Designing a nanobody against an aldolase

A phenylalanine sits just past a short helix at the start of the target, 2-dehydro-3-deoxy-phosphogluconate aldolase from Zophobas morio. A nanobody is modelled over this ring and the neighboring helices and strand.

Target sequence: MSNIQKHFEEFSKSKISVIVRTNDYDHALKIIEGSAKGGIKFVEITLTIPNALKLIKEATTKFPDLAIGAGTVMNIAEAKESLEAGATYLVSPICDLELLR

Starting nanobody: QVQLVETGGGLVQAGGSLRLSCAASGRTFFLPGMAWFRQAPGTEREFVALIRFNGRTKYADSVKGRFVISRDNDKNMAYLQMNSLKSEDTAIYYCGAQEVPIITPGGPGGNHDYWGQGTQVTVSS

This is the structural model for those sequences.
Amino acid sequence: MSNIQKHFEEFSKSKISVIVRTNDYDHALKIIEGSAKGGIKFVEITLTIPNALKLIKEATTKFPDLAIGAGTVMNIAEAKESLEAGATYLVSPICDLELLR
Amino acid sequence: QVQLVETGGGLVQAGGSLRLSCAASGRTFFLPGMAWFRQAPGTEREFVALIRFNGRTKYADSVKGRFVISRDNDKNMAYLQMNSLKSEDTAIYYCGAQEVPIITPGGPGGNHDYWGQGTQVTVSS
């Protein structure tokens, strides 16, 4: 475990996570709120959701104890935008983003 | 990969101020977290402050209210404004950066840290 990583929200495979895929913004917020109340630490917001970047920004503001990830990240521009919105991890269905490391 | 270079260290009297800079270069597309740590002789490296890509910050209790971390994402720079310095702040200050955590079909990654060489800060009484 990195010294820097322990001061950011810890990422672990053993943690239970929720993936938000709904196309209804207000429903997505209710899912995220319910996840926080249920003790979930990791919530992935897929970039396929309308206004997903806005949702990431709102979720990271309203639920600061959650680690908000961006899902379905397909390119470098989307990765940058997601991090700017407040995401702390990324999920990509393709290996192209391995080039970020 | 990523190279970090700290500048701005030096000798300062107690009560004074210094501003440290950290320049990231190489393959620095995104650094989701940048941080300052410090190490005095005979001690372990201790957390000072961090800043996320979106600007959110965290500070060690010992520096809250005196130190301010900031960053310029376009320039890949992080800064540490150190005010009201005390002799206890004497240390080598290291800039650190976190690799972006990413999950792909090949599995999770982003567990590496990058560190600079450090810059000496000496606070005289």

All structures and binding outcomes here are computed estimates, and none has been measured. Numbering runs sequentially along each chain, with no antibody scheme. Target residues are labelled as such; all others are the binder's. Each candidate is compared with the baseline, the best design so far.

1. Problem: Is there any binding benefit from histidine in place of Gly110, in CDR3? Solution: No predicted benefit, and no harm. Glycine only grazes target Arg101, and histidine finds no lasting partner. The starting design remains the baseline.

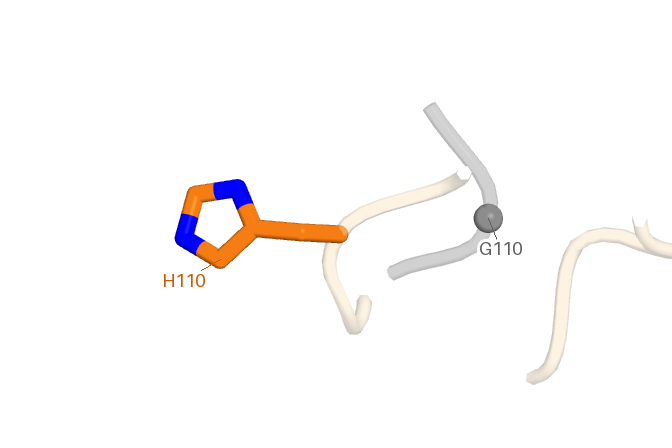
Histidine in place of Gly110, with the old binder overlaid on the new pose: old side chain gray, new orange, and target residues blue, though none is near enough to appear. Here and below, any dashes link polar atoms that lie close in one sampled model; the description keeps to bonds found in a majority of the models.

2. Problem: Does binding survive isoleucine in place of Phe29 (CDR1) and tyrosine in place of Pro105 (CDR3) intact? Solution: No, it is predicted to weaken. Phe29 brushes target Leu100 and Pro105 rests on target Pro93, but the candidate cannot be placed reliably. Neither replacement can be blamed alone.

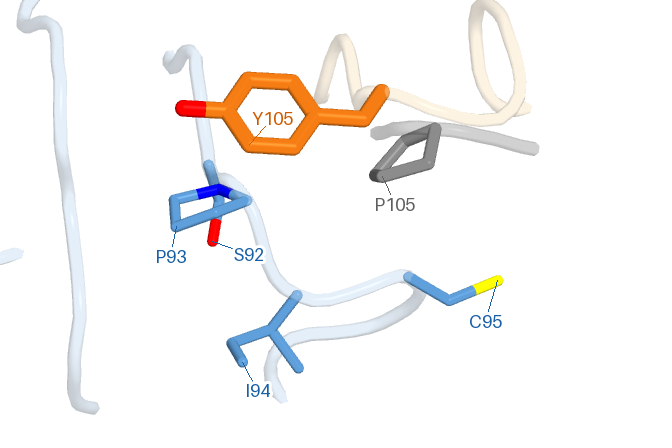
Tyrosine in place of Pro105, near target Ser92, Pro93, Ile94 and Cys95.

3. Problem: If glutamine went in place of Pro105, would the complex be more or less stable? Solution: Less stable, by prediction, and the pose is again uncertain. Proline's rigid, nonpolar ring probably suits target Pro93 better than a flexible polar chain does.

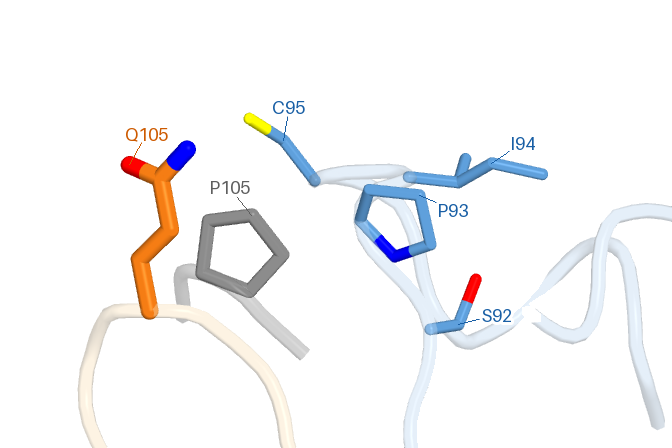
Glutamine in place of Pro105, near target Ser92, Pro93, Ile94 and Cys95.

4. Problem: Will a candidate with asparagine in place of Arg52, in CDR2, bind worse? Solution: Yes, worse in the model. Arginine lies against target Phe8 and forms a salt bridge with target Glu9. Asparagine is short and uncharged, which may cost both, though no dependable pose emerges.

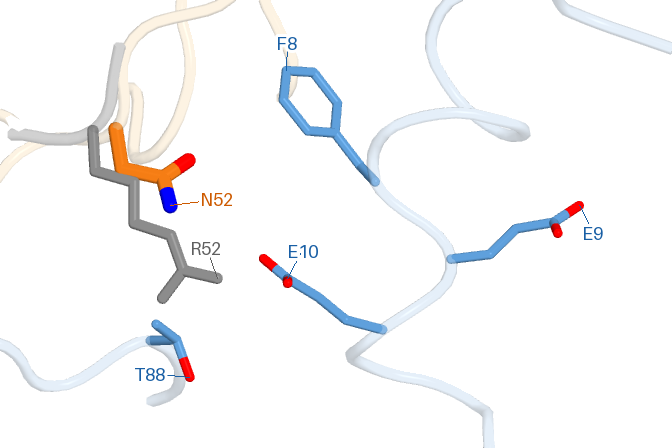
Asparagine in place of Arg52, near target Phe8, Glu9, Glu10 and Thr88.

5. Problem: Any benefit from tryptophan in place of Phe29? Solution: Yes, a predicted benefit. Where phenylalanine skims target Leu100, tryptophan meets both target Ile76 and Leu100. Its broader ring may help, as may new contacts elsewhere, including Pro105 with target Cys95. This candidate becomes the baseline.

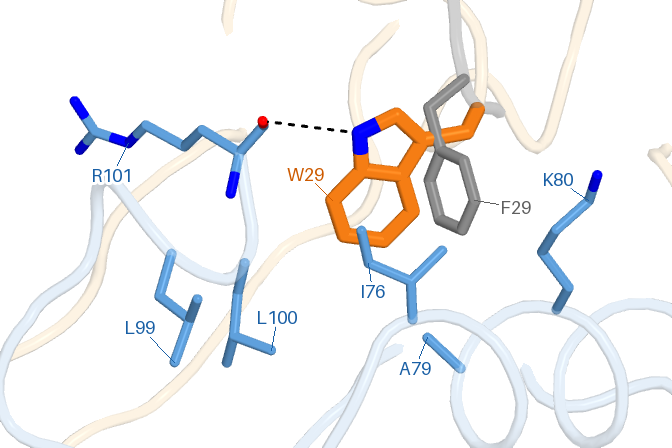
Tryptophan in place of Phe29, near target Ile76, Ala79, Lys80 and Leu100.

6. Problem: Does binding survive leucine in place of Pro32 (CDR1) and arginine in place of Gln98 (CDR3)? Solution: Yes, and it is predicted to improve. Proline has no stable contact, whereas leucine reaches target Phe8 and Thr88. Arginine keeps glutamine's contact with target Gln5, trading target Ile4 and Glu10 for Phe8. Covering that ring plausibly helps, but the credit cannot be divided. Both replacements join the baseline.

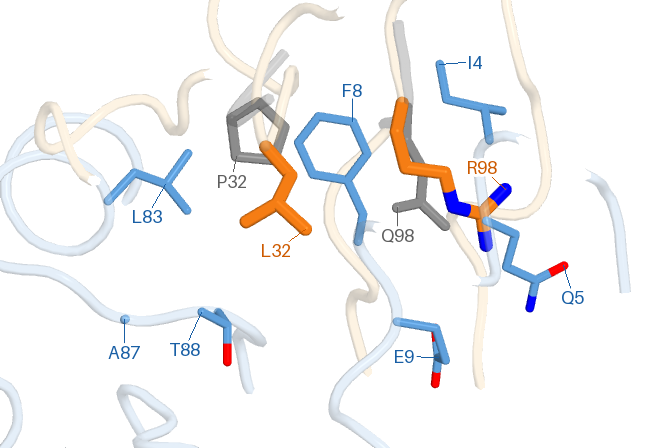
Leucine in place of Pro32 and arginine in place of Gln98, near target Gln5, Phe8 and Thr88.

7. Problem: With phenylalanine in place of Pro101, in CDR3, is the complex more or less stable? Solution: About equally stable, as computed. Both residues touch target Tyr89 and hydrogen-bond to target Leu90, backbone to backbone. Phenylalanine also reaches target Phe11, to no evident advantage, so proline stays.

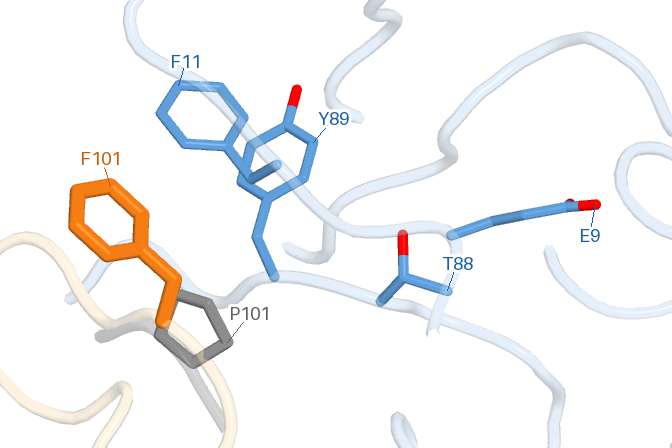
Phenylalanine in place of Pro101, near target Phe11 and Tyr89.

8. Problem: Will tyrosine in place of both Phe30 (CDR1) and Ile102 (CDR3) make binding worse? Solution: No, it is predicted to be about equal. Tyr30 gives up target Leu97, Leu100 and Arg101 and only grazes target Leu83. Tyr102 keeps target Leu90 and exchanges target Arg101 for Leu97, while Arg27 gains a salt bridge to target Glu98. Gains may offset losses; neither replacement is kept.

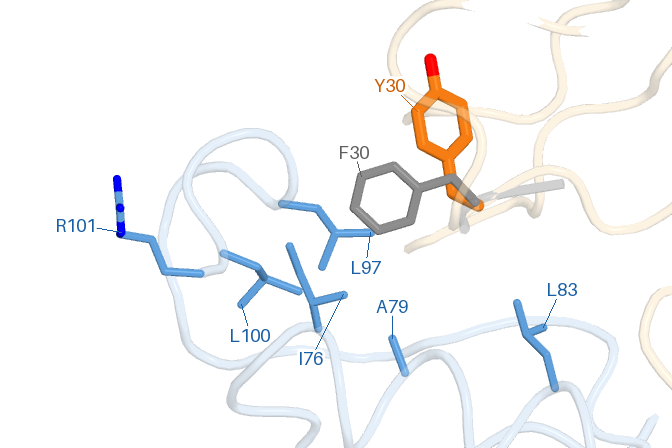
Tyrosine in place of Phe30, near target Leu83, Leu97, Leu100 and Arg101.

9. Problem: Any benefit from glutamate in place of Asp113, in CDR3? Solution: Neither benefit nor harm is expected. Glutamate preserves contact with target Ile4 and adds hydrogen bonds to target Ser2 and the backbone of target Gln5. Either acid seems to suit the start of this helix, and aspartate stays.

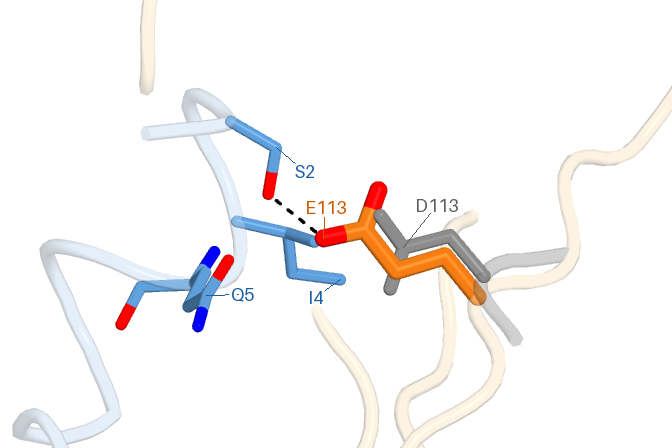
Glutamate in place of Asp113, near target Ser2, Ile4 and Gln5.

10. Problem: Does binding survive glycine in place of Arg52 intact? Solution: No, predicted binding weakens sharply. Arginine leans on target Phe8, while glycine holds no contact. This baseline shows no salt bridge at position 52, so the long side chain's packing may matter, along with glycine's tendency to loosen a loop.

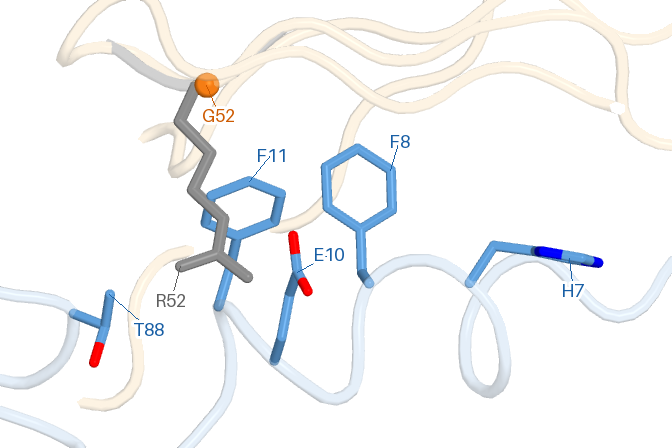
Glycine in place of Arg52, near target His7, Phe8 and Thr88.

11. Problem: Would glutamate in place of Arg98 make the complex more or less stable? Solution: About equally stable, by prediction. Glutamate retains target Gln5 and swaps target Phe8 for Ile4. Since the charge can be reversed, it is probably not decisive here. Arginine stays.

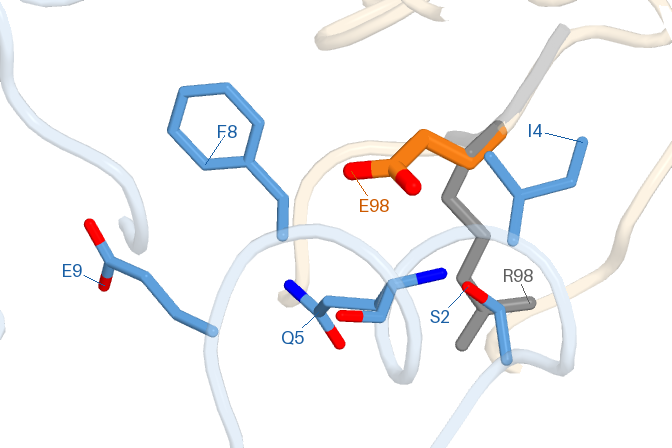
Glutamate in place of Arg98, near target Ile4, Gln5 and Phe8.

12. Problem: Is a candidate with leucine in place of Trp29 going to bind worse? Solution: No, about equally in the model. Leucine loses tryptophan's contacts with target Ile76 and Lys80, but Phe30 picks up both, along with target Ala79. The neighbor apparently compensates. Tryptophan remains in the baseline.

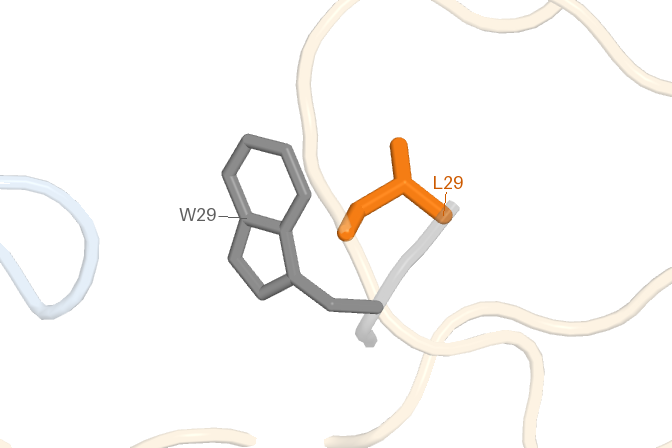
Leucine in place of Trp29, with the old binder overlaid on the new pose and no target residue near enough to draw.

13. Problem: Any benefit from valine in place of Gly110 and glutamine in place of Asp113? Solution: None; the pair is a predicted liability. Position 110 loses its faint touch on target Arg101, and position 113 leaves target Ile4 to graze target Gln5. Phe37, Phe47 and Leu50 all lose target His7. Removing the acid may be responsible, but valine could contribute.

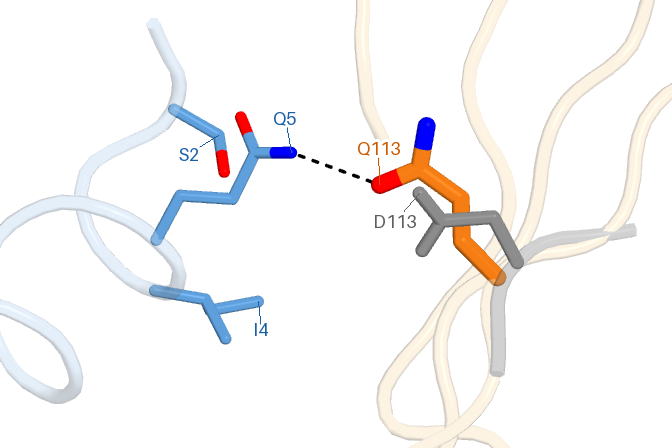
Glutamine in place of Asp113, near target Ser2, Ile4 and Gln5.

14. Problem: Does binding survive isoleucine in place of Gly33, in CDR1? Solution: Yes, and the prediction improves. Glycine hardly reaches target Phe8, whereas isoleucine sits against it, probably filling a gap with nonpolar surface. Phe30 also gains target Ile76, Lys80 and Leu83. This is the new baseline.

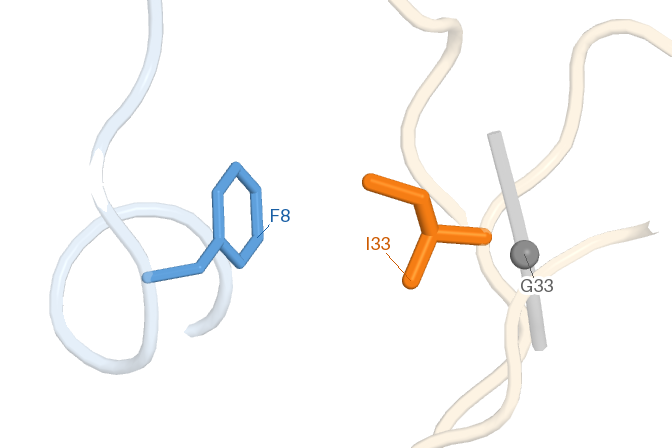
Isoleucine in place of Gly33, beside target Phe8.

15. Problem: With asparagine in place of Phe30, is the complex more or less stable? Solution: Less stable, as modelled. Phenylalanine spans target Ile76, Lys80, Leu83 and Leu100, and asparagine holds none of them. A small polar group seems poorly matched to this largely greasy patch, even with Trp29 moving onto target Ile76 and Ala79.

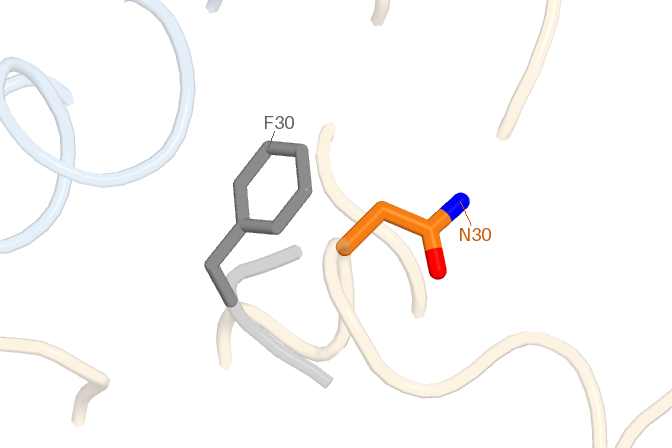
Asparagine in place of Phe30, with the old binder overlaid on the new pose and no target residue near enough to draw.

16. Problem: Will valine in place of Gly109, in CDR3, make binding worse? Solution: Yes, worse by prediction. A glancing contact with target Arg101 disappears, and Phe30 loses target Leu83 and Leu100. The local contact explains little; the loop may need glycine's backbone freedom.

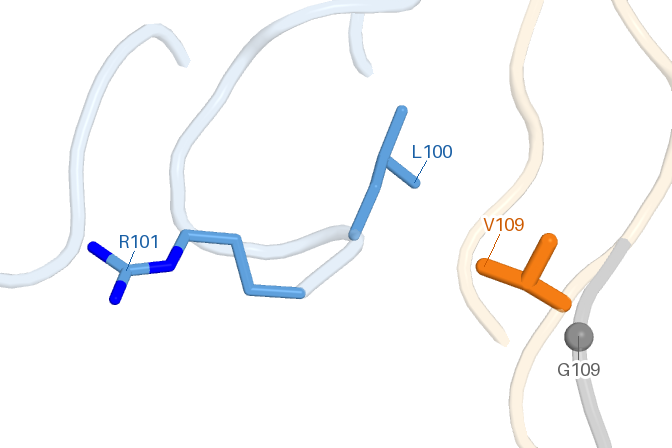
Valine in place of Gly109, near target Leu100 and Arg101.

17. Problem: Any benefit from isoleucine in place of Asp113? Solution: None; it is a predicted liability. Aspartate hydrogen-bonds to target Ser2 and the backbone of target Asn3 and Ile4. Isoleucine touches target Gln5 and Phe8 instead, but its side chain cannot accept hydrogen bonds from a helix's exposed amides, which likely explains the loss.

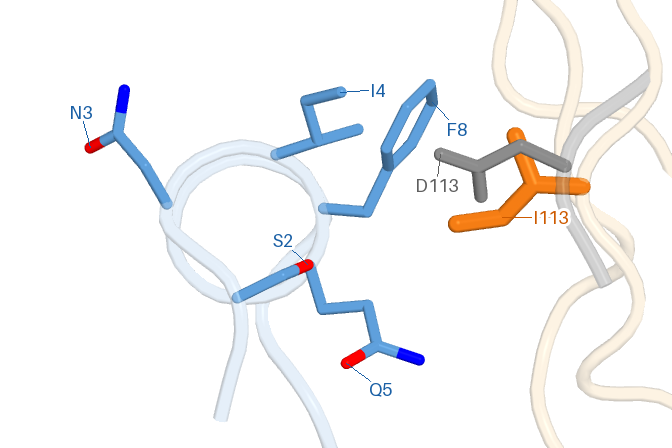
Isoleucine in place of Asp113, near target Ser2, Asn3, Ile4, Gln5 and Phe8.

The best design is candidate 14, carrying Trp29, Leu32, Ile33 and Arg98. It is predicted to bind far better than the start, with a confidently modelled interface.

Final nanobody: QVQLVETGGGLVQAGGSLRLSCAASGRTWFLLIMAWFRQAPGTEREFVALIRFNGRTKYADSVKGRFVISRDNDKNMAYLQMNSLKSEDTAIYYCGAREVPIITPGGPGGNHDYWGQGTQVTVSS

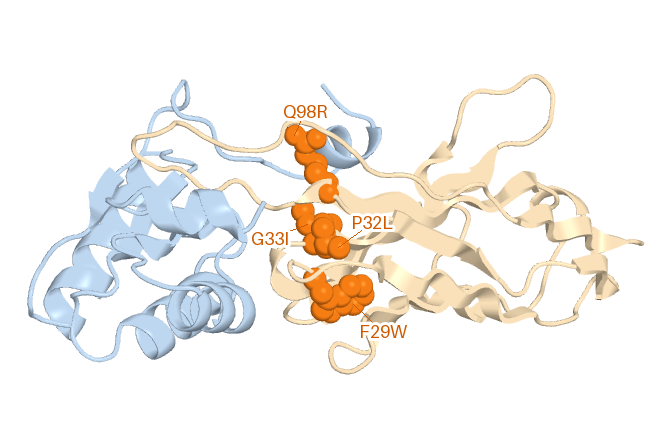
The final complex, with the target pale blue, the binder pale orange and side chains that differ from the start as orange spheres.

What does this target want? The predictions favor nonpolar cover for target Phe8, supplied by Ile33 and Leu50, and a long side chain such as arginine at position 52. They favor an aromatic ring at position 30 for the patch around target Ile76 and Leu83, an acid at 113 for the start of the first helix, and proline at 105 against target Pro93. Pro101 and Ile103 pair through their backbones with target Leu90 and Ser92, although those bonds are never tested alone.

Positions 29, 98 and 101 allow some latitude: tryptophan improves the prediction at 29, yet leucine later does about as well. The predictions argue against shortening Arg52, putting a small polar residue at 30, replacing Pro105, removing the acid at 113 or putting valine at 109.